# Tuning a minibinder against a DUF6984 family protein

The target was a DUF6984 family protein from the Rhizobium/Agrobacterium group.

Target sequence: MPRGLTDDEKQLLKTLVGEGAPFFRDLETQIESCLVEEVPEGGLELKPIDGRRLEVSDTVLGSGSIYDVDDVPIIFDLLQYDGYIAKLLIEKADSSSIKRALNYREIRALGYGRGLSLER

Starting binder sequence: NLKEKLFRVFRVYLAEILEKAKEKDEEKEEEVEELYKEIMKIDDLEEKKEGFNKLLEKYGEEEEAKKRSIFIDIPMEQIKEEKQ

In silico complex, binder last:
């Protein structure tokens, strides 16, 4: 059964994108109405049920990281498809098992538009 | 997908470099961002990776730059080609 985002998860998604994004208000509406399914690999499938389509072409809306105890980064990417948030990817950079508890307040994020590659 | 994994790692290290540069000098932060943008225009993936490694060497801490440079080199080539 799908659930809503927790308050910590909502703040994480906002932090990954950053308040400077031009679509930030529309993003907030999607986040507040979002249904969530946890995936076995880690991360979240996201289905907002309210909010306007975001005016963006970049698949990755925001990215952040926390170092694991072995100094390998754990990477958080917020993805959108067709203007709607769709997935929070949580994956260790070398694909090994995550060995620590995740504290979202430790995340270092670039925000929307910084460091993202231009695709064509 | 390996291309996307590499870009995710680039963003992790870029965030660290920019944070440290911002603490020291706003001109350093702009310099790093301009170099990164030029690196991302490179079409060849191996040249792009080399460009980013040079960025890490120039603006990163010496010991951390070595660790991160090795990490970037390892995931793309050794995981898939060394299984034989």
């Amino acid at each position: 059964m799908p659930r809503g985002l927790t308050d910590d998860e909502k703040q994480l998604l906002k932090t990954l994108v950053g308040e400077g994004a031009p679509f930030f208000r529309d993003l907030e509406t999607q986040i507040e109405s979002c249904l969530v399914e946890e995936v076995p690999e880690g991360g979240l499938e996201l289905k907002p049920i309210d909010g306007r389509r975001l005016e963006v072409s970049d698949t990755v809306l925001g990215s952040g990281s926390i170092y694991d105890v072995d100094d390998v980064p754990i990477i958080f990417d917020l993805l959108q498809y067709d203007g709607y948030i769709a997935k929070l990817l949580i994956e260790k950079a070398d694909s090994s098992s995550i060995k620590r508890a995740l504290n979202y307040r430790e995340i270092r994020a670039l925000g929307y538009g910084r460091g993202l590659s231009l695709e064509r | 997908n390996l291309k996307e994994k590499l870009f995710r790692v680039f963003r992790v290290y870029l965030a660290e470099i920019l944070e440290k540069a911002k603490e020291k000098d706003e001109e350093k932060e702009e310099e790093v961002e301009e170099l990164y943008k030029e690196i991302m225009k490179i079409d060849d993936l191996e040249e792009k990776k080399e460009g980013f490694n040079k960025l890490l060497e120039k603006y990163g801490e010496e010991e951390e730059a070595k660790k991160r440079s090795i990490f970037i080199d390892i995931p793309m080539e050794q995981i898939k080609e060394e299984k034989q």

All structures and effects on binding described here are a model's predictions, not measurements.

## Helix 1 and the surface near target Asp77

Round 1 tried R11Q. In the binder's first helix, Arg11 formed a salt bridge with target Asp77 and lay against Leu110, Gly115 and Leu116. The variant was flagged as probably a looser binder than the running best, the starting design. It had no reliable pose, perhaps because this arrangement depended on a charge pair that neutral glutamine cannot make.

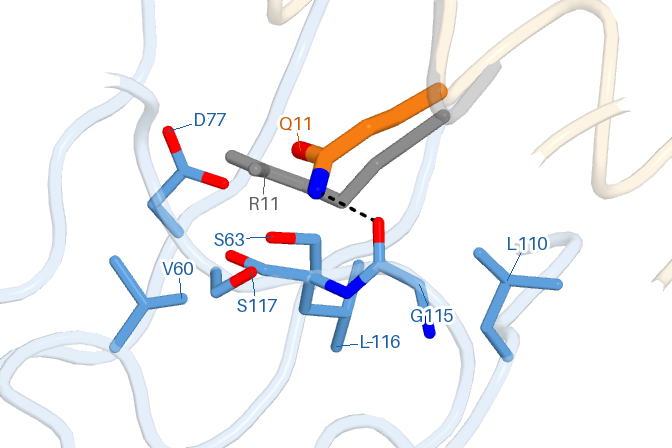
R11Q near target Asp77, Leu110 and Leu116, with the old side chain gray, the new one orange and target residues blue. Each close-up shows one of several predicted models, with close polar atoms joined by dashes; a bond that most other predictions lack is treated as absent in the text.

Round 2 replaced the same arginine, Asp77's partner, through R11I. Introducing isoleucine lowered the predicted affinity, and again no dependable pose emerged. A greasy side chain apparently could not stand in for arginine's reach and charge in this design.

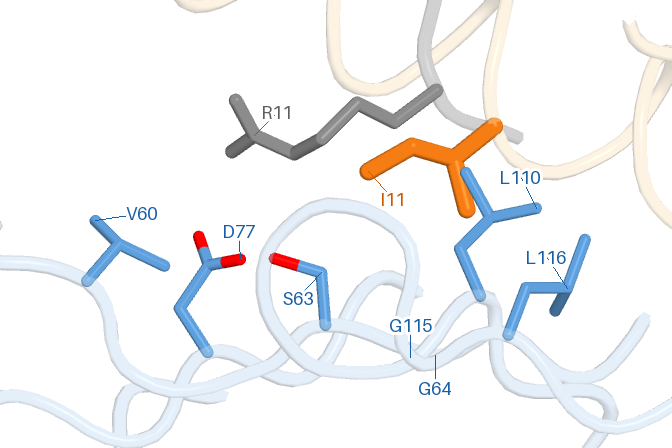
R11I with target Asp77, Leu110, Gly115 and Leu116.

Round 3 combined L14K and K67Y. Binder Leu14 only grazed target Leu110 and Gly115, while Lys67, in helix 4, paired with target Asp71. The result was likely a poorer binder than the running best. With the pose uncertain, neither change could be singled out.

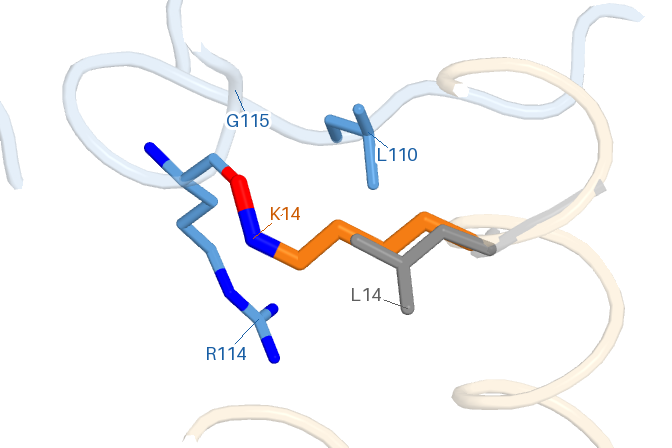
L14K beside target Leu110, Arg114 and Gly115.

Round 4 tested F7V and K67Q. Binder Phe7 had no lasting target contact, and Lys67 had its bridge to Asp71. Predicted binding basically went nowhere, so the starting design stayed. Neither new residue held on to the target, which suggested that the bridge was dispensable and that losing it did not explain round 3.

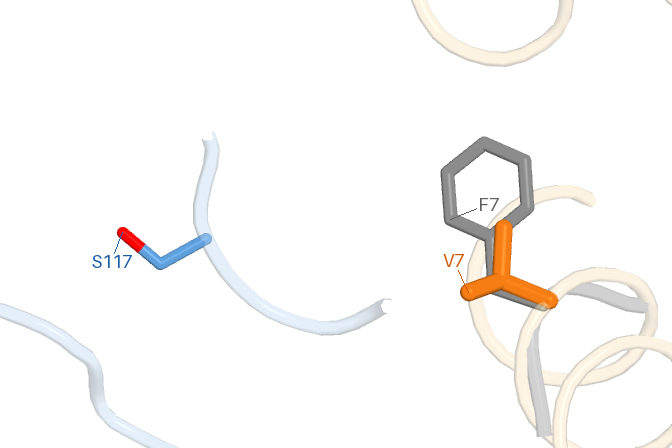
F7V near target Ser117.

Round 5 made R8N. Binder Arg8 rested on target Ile75 and formed salt bridges with Asp77 and Glu91. The variant was predicted to bind more loosely than the running best and could not be placed with confidence. Short, neutral asparagine was presumably a poor match for these acidic strand residues.

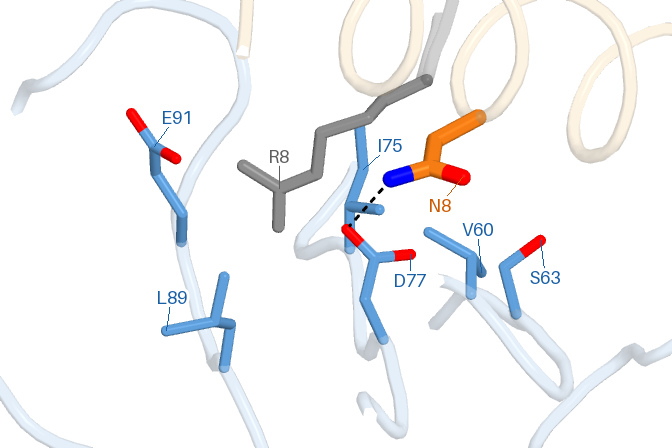
R8N among target Ile75, Asp77 and Glu91.

## The target's strands and the loop at Asp94

Round 6 brought E4W, V12I, A15V and P75M. Binder Glu4 and Pro75 had no stable target contacts. Val12 sat on target Ser65, Pro73 and Ile75, and Ala15 on Arg108 and Leu110. Introducing the set greatly raised the predicted affinity, and it became the running best.

The pose shifted. Trp4 covered target Ile75 and Glu91, Ile12 sat on Ser65 and Pro73, Val15 met Leu110, and Met75 reached Ala93. Binder Lys5 gained contacts from target Glu91 to Ala93, while Arg8 lost its Glu91 bridge and Tyr36 left Gly115. Larger nonpolar side chains plausibly buried more surface, though no single change could be credited.

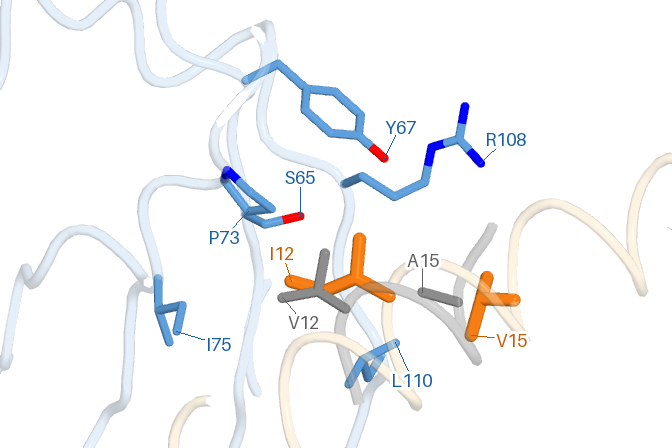
V12I and A15V against target Ser65, Pro73, Ile75, Arg108 and Leu110.

Round 7 tried R8K. Binder Arg8 now hydrogen-bonded to target Ser63, leaned on Ile75 and paired with Asp77. This was likely a weaker binder than the running best. Lysine kept Ile75 and Asp77 but lost Ser63, and binder Trp4 moved from Ile75 and Glu91 to Leu118 and Glu119. Charge alone seemed insufficient, as arginine's broad tip can bond with several partners at once.

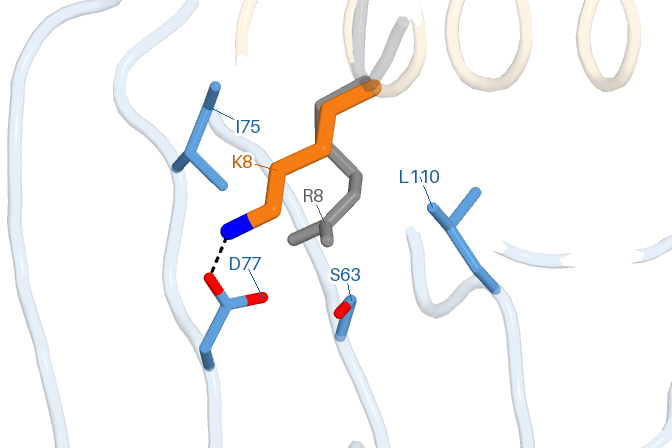
R8K with target Ser63, Ile75 and Asp77.

Round 8 made Q78R in helix 4, where Gln78 merely brushed target Asp94. The change pushed predicted binding downward. Arg78 hydrogen-bonded to the Asp94 backbone, but binder Trp4 lost Ile75 and Glu91, and Arg8 lost its bond to Ser63. A gain at the rim may have cost better contacts along helix 1.

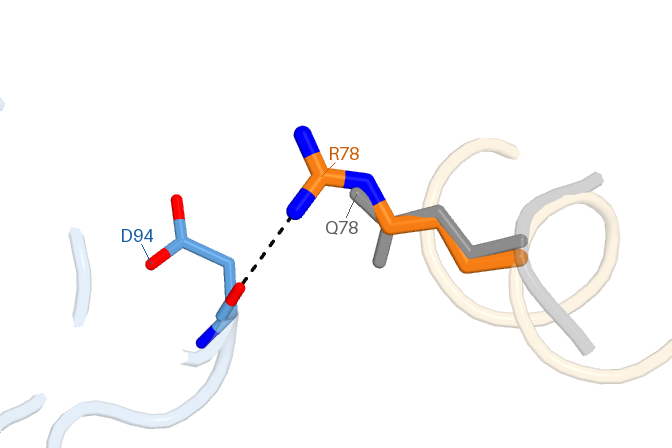
Q78R beside target Asp94.

## Between target Tyr67, Arg108 and Glu91

Round 9 paired E16D with E81K. Binder Glu16 packed against target Tyr67 and hydrogen-bonded to it, and Glu81 had no steady partner. The pair was flagged as probably tighter-binding than the running best, and both changes were carried forward.

Asp16 kept Tyr67 and added a salt bridge to target Arg108, while Lys81 stayed clear of the target. Binder Arg8 and Arg11 gained contacts with Leu110, and Ile12 with Tyr67, although Lys67 let go of Asp71. The shorter acid may have seated helix 1 better, but this round could not separate the changes.

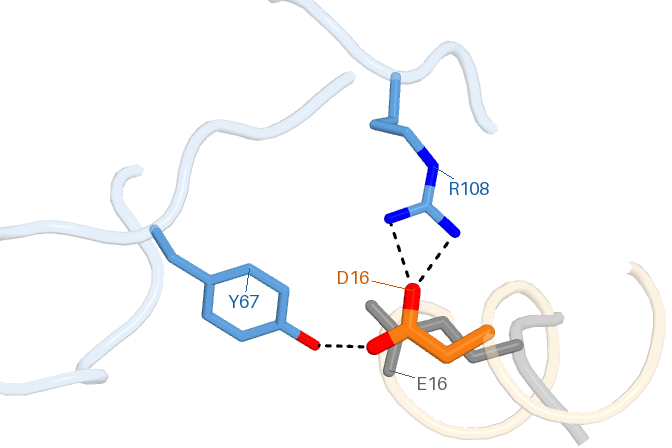
E16D with target Tyr67 and Arg108.

Round 10 combined K5Y, D16E, R68L and F71L. Binder Lys5 paired with target Glu91, touched Ala93 and hydrogen-bonded to Ser95. Asp16 held Tyr67 and Arg108, Arg68 bonded to Tyr67, and Phe71 lay on Val72, Ala93 and Asp94. Introducing these changes sharply lowered the predicted affinity.

In a shifted pose, Tyr5 met target Ile75 and bonded to Glu91, Glu16 only rested on Arg108, Leu68 scarcely reached Tyr67, and Leu71 moved to Pro73. Losing the salt bridges and Tyr67 hydrogen bonds together probably hurt.

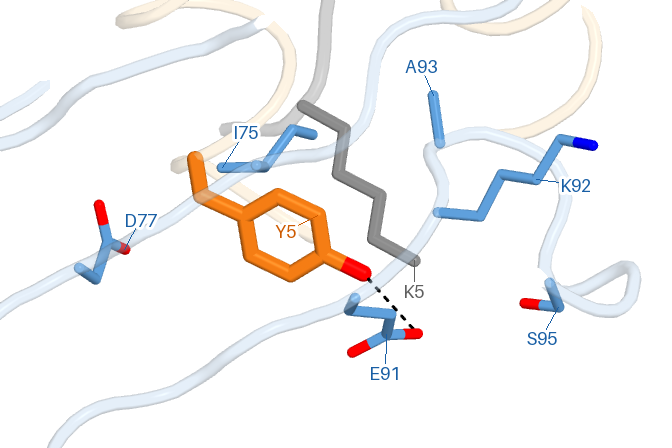
K5Y among target Ile75, Glu91, Ala93 and Ser95.

Round 11 tested K5R and D16N, replacing the binder lysine at target Glu91, Ala93 and Ser95 and the aspartate at Tyr67 and Arg108. The result was likely a far poorer binder than the running best. Arg5 kept lysine's partners, but Asn16 lost Arg108 and hardly touched Tyr67. Binder Trp4 also came off Ile75, Glu91 and Arg120. The missing negative charge was the more obvious suspect, though Arg5 may have contributed.

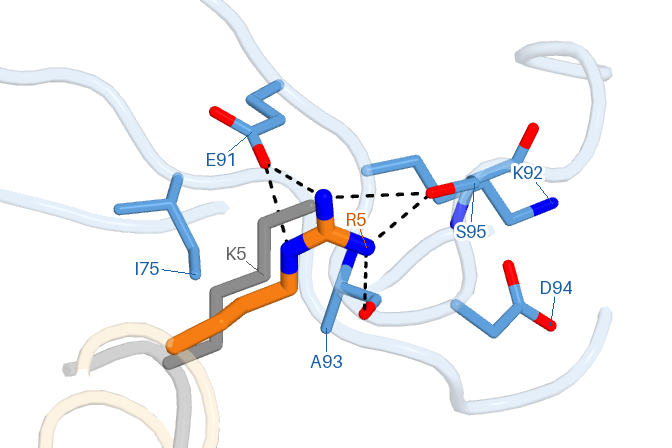
K5R with target Glu91, Ala93 and Ser95.

Round 12 made I12L and E19D. Binder Ile12 touched target Ser65, Tyr67, Pro73 and Leu110, and Glu19 lay along Arg108 in a salt bridge. Predicted binding was basically unmoved, and neither change was kept. Leu12 traded Leu110 for Arg108, and Asp19 retained the bridge. Preserving each side chain's character was apparently enough here.

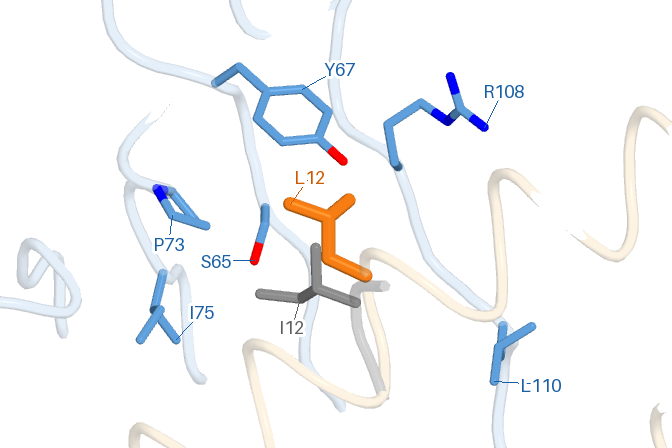
I12L against target Ser65, Tyr67, Pro73, Arg108 and Leu110.

Round 13 tried D16E alone, lengthening the binder acid that engaged target Tyr67 and Arg108. It was flagged as probably much looser-binding than the running best. Glu16 made the same contacts, so the local pairing did not explain the drop. Farther away, binder Trp4 lost Ile75 and Glu91, and Arg8 its Ser63 bond. The extra methylene may have nudged the whole helix, and the result pointed to Asp16 as the source of round 9's gain.

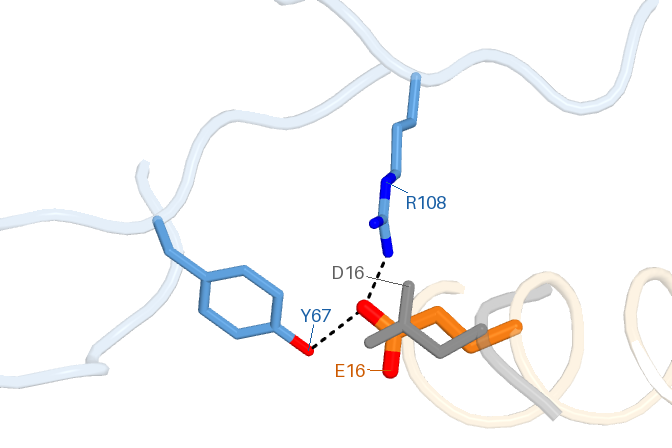
D16E with target Tyr67 and Arg108.

## Target Leu110 and the C-terminal loop

Round 14 combined R11Q and E19W. Binder Arg11 by now bonded to the backbones of target Leu110 and Leu116 and packed against both, as well as Leu118. Glu19 paired with Arg108. Introducing the two changes lowered the predicted affinity steeply. Gln11 touched Leu110 and bonded to the Arg114 backbone, Trp19 just skimmed Ala109, and binder Trp4 lost Ile75 and Glu91. Giving up the bridge to Arg108 was a plausible cause.

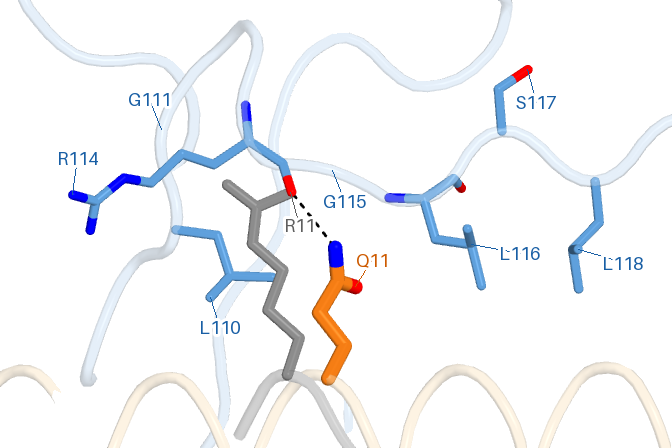
R11Q with target Leu110, Arg114, Leu116 and Leu118.

Round 15 made R11Q by itself, replacing the binder arginine that lay along target Leu110, Leu116 and Leu118. This was likely a better binder than the running best, and it took over. Gln11 packed on Leu110 and Leu116 and hydrogen-bonded to the Ser117 backbone. Binder Met75 regained Ala93, while Glu33 lost a bridge to Arg114.

Unlike in round 1, Arg11 had no Asp77 bridge to lose, so a neutral amide may have suited the leucines and exposed backbone better. The comparison also implicated E19W in round 14's decline.

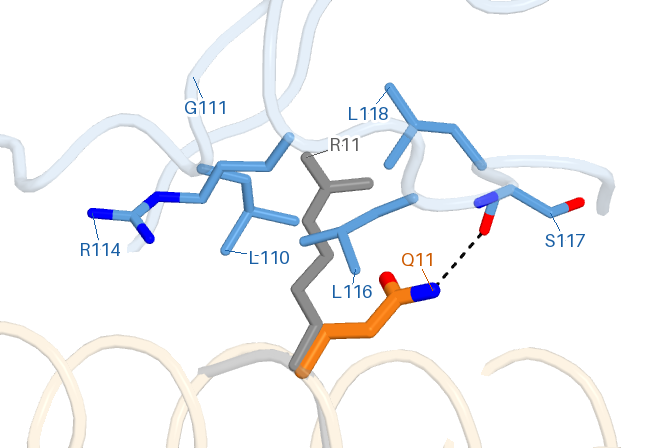
R11Q beside target Leu110, Leu116 and Ser117.

Round 16 brought Q11E, D16E, E19D and Q78E. Binder Gln11 met target Leu110, Leu116 and Ser117, Asp16 held Tyr67 and Arg108, Glu19 paired with Arg108, and Gln78 grazed Asp94. Together they pushed predicted binding far downward.

Glu11 kept the Ser117 bond but left Leu110, Glu16 kept both partners, Asp19 added a bridge to Arg114, and Glu78 had no steady contact. Binder Arg8 lost Leu118, and Ile12 lost Tyr67. Given round 13, D16E was a likely contributor, and new charge beside the leucines may have been another.

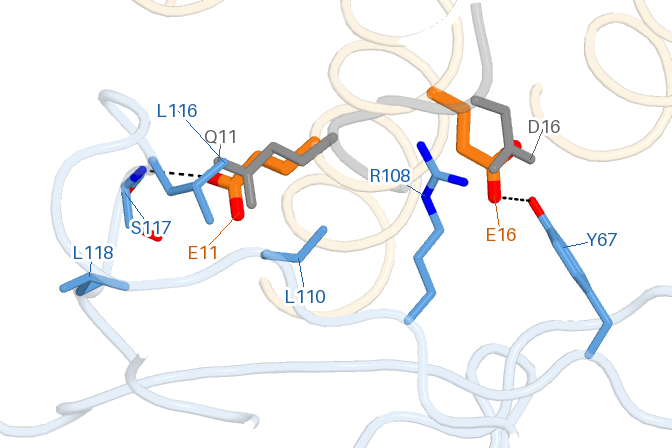
Q11E and D16E with target Tyr67, Arg108, Leu110, Leu116 and Ser117.

Round 17 tested R8E, D16W, E19D and K67R. Binder Arg8 engaged target Ser63, Ile75, Asp77 and Leu118, Asp16 held Tyr67 and Arg108, Glu19 paired with Arg108, and Lys67 with Asp71. The variant was predicted to bind far more loosely than the running best and had no trustworthy pose. Glu8 would be expected to repel Asp77, and Trp16 could not form a salt bridge, but their effects were not separable.

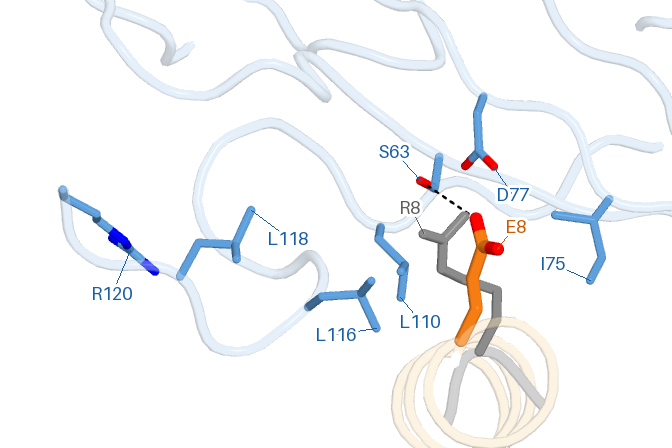
R8E among target Ser63, Ile75, Asp77 and Leu118.

## The assembled interface

The best design overall came from round 15 and carried E4W, R11Q, V12I, A15V, E16D, P75M and E81K. It was predicted to bind far better than the start, with a confidently modelled interface.

Final binder sequence: NLKWKLFRVFQIYLVDILEKAKEKDEEKEEEVEELYKEIMKIDDLEEKKEGFNKLLEKYGEEEEAKKRSIFIDIMMEQIKKEKQ

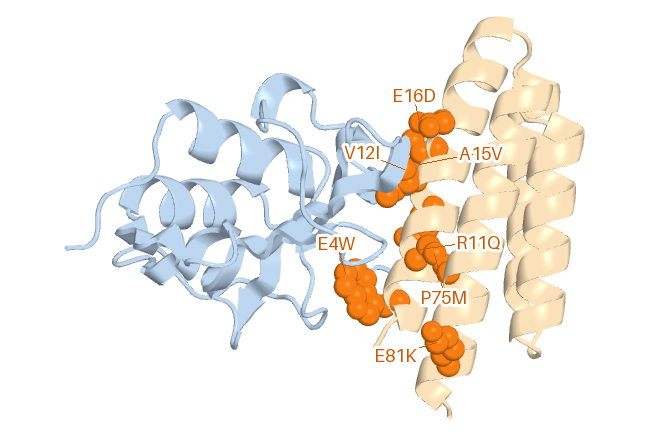
The final complex, with the target pale blue, the binder pale orange and side chains that differ from the start as orange spheres.

## What this target wants from a binder

The predictions favored an interface carried by helix 1. Its clearest preferences were arginine at binder position 8, facing target Ser63 and Asp77, and aspartate at 16, facing Tyr67 and Arg108. Binder Lys5 paired with target Glu91, and an acid at 19 with Arg108. Position 11 depended on the pose, favoring arginine while it reached Asp77 and glutamine once it lay along the leucine-rich loop.

Nonpolar side chains, favored as a group, filled out the interface: Trp4 over target Ile75 and Glu91, isoleucine or leucine at 12 over Pro73, Val15 on Leu110 and Met75 on Ala93. In helix 4, Arg68 and Phe71 added contacts with target Tyr67 and Val72, respectively, while the Lys67 bridge appeared optional.

The predictions argued against replacing Arg8, even with lysine, lengthening or neutralizing Asp16, and placing tryptophan at 19 or arginine at 78. Many weaker-scoring variants also pulled Trp4 off Ile75 and Glu91, so the predictions favored changes that left the whole of helix 1 seated.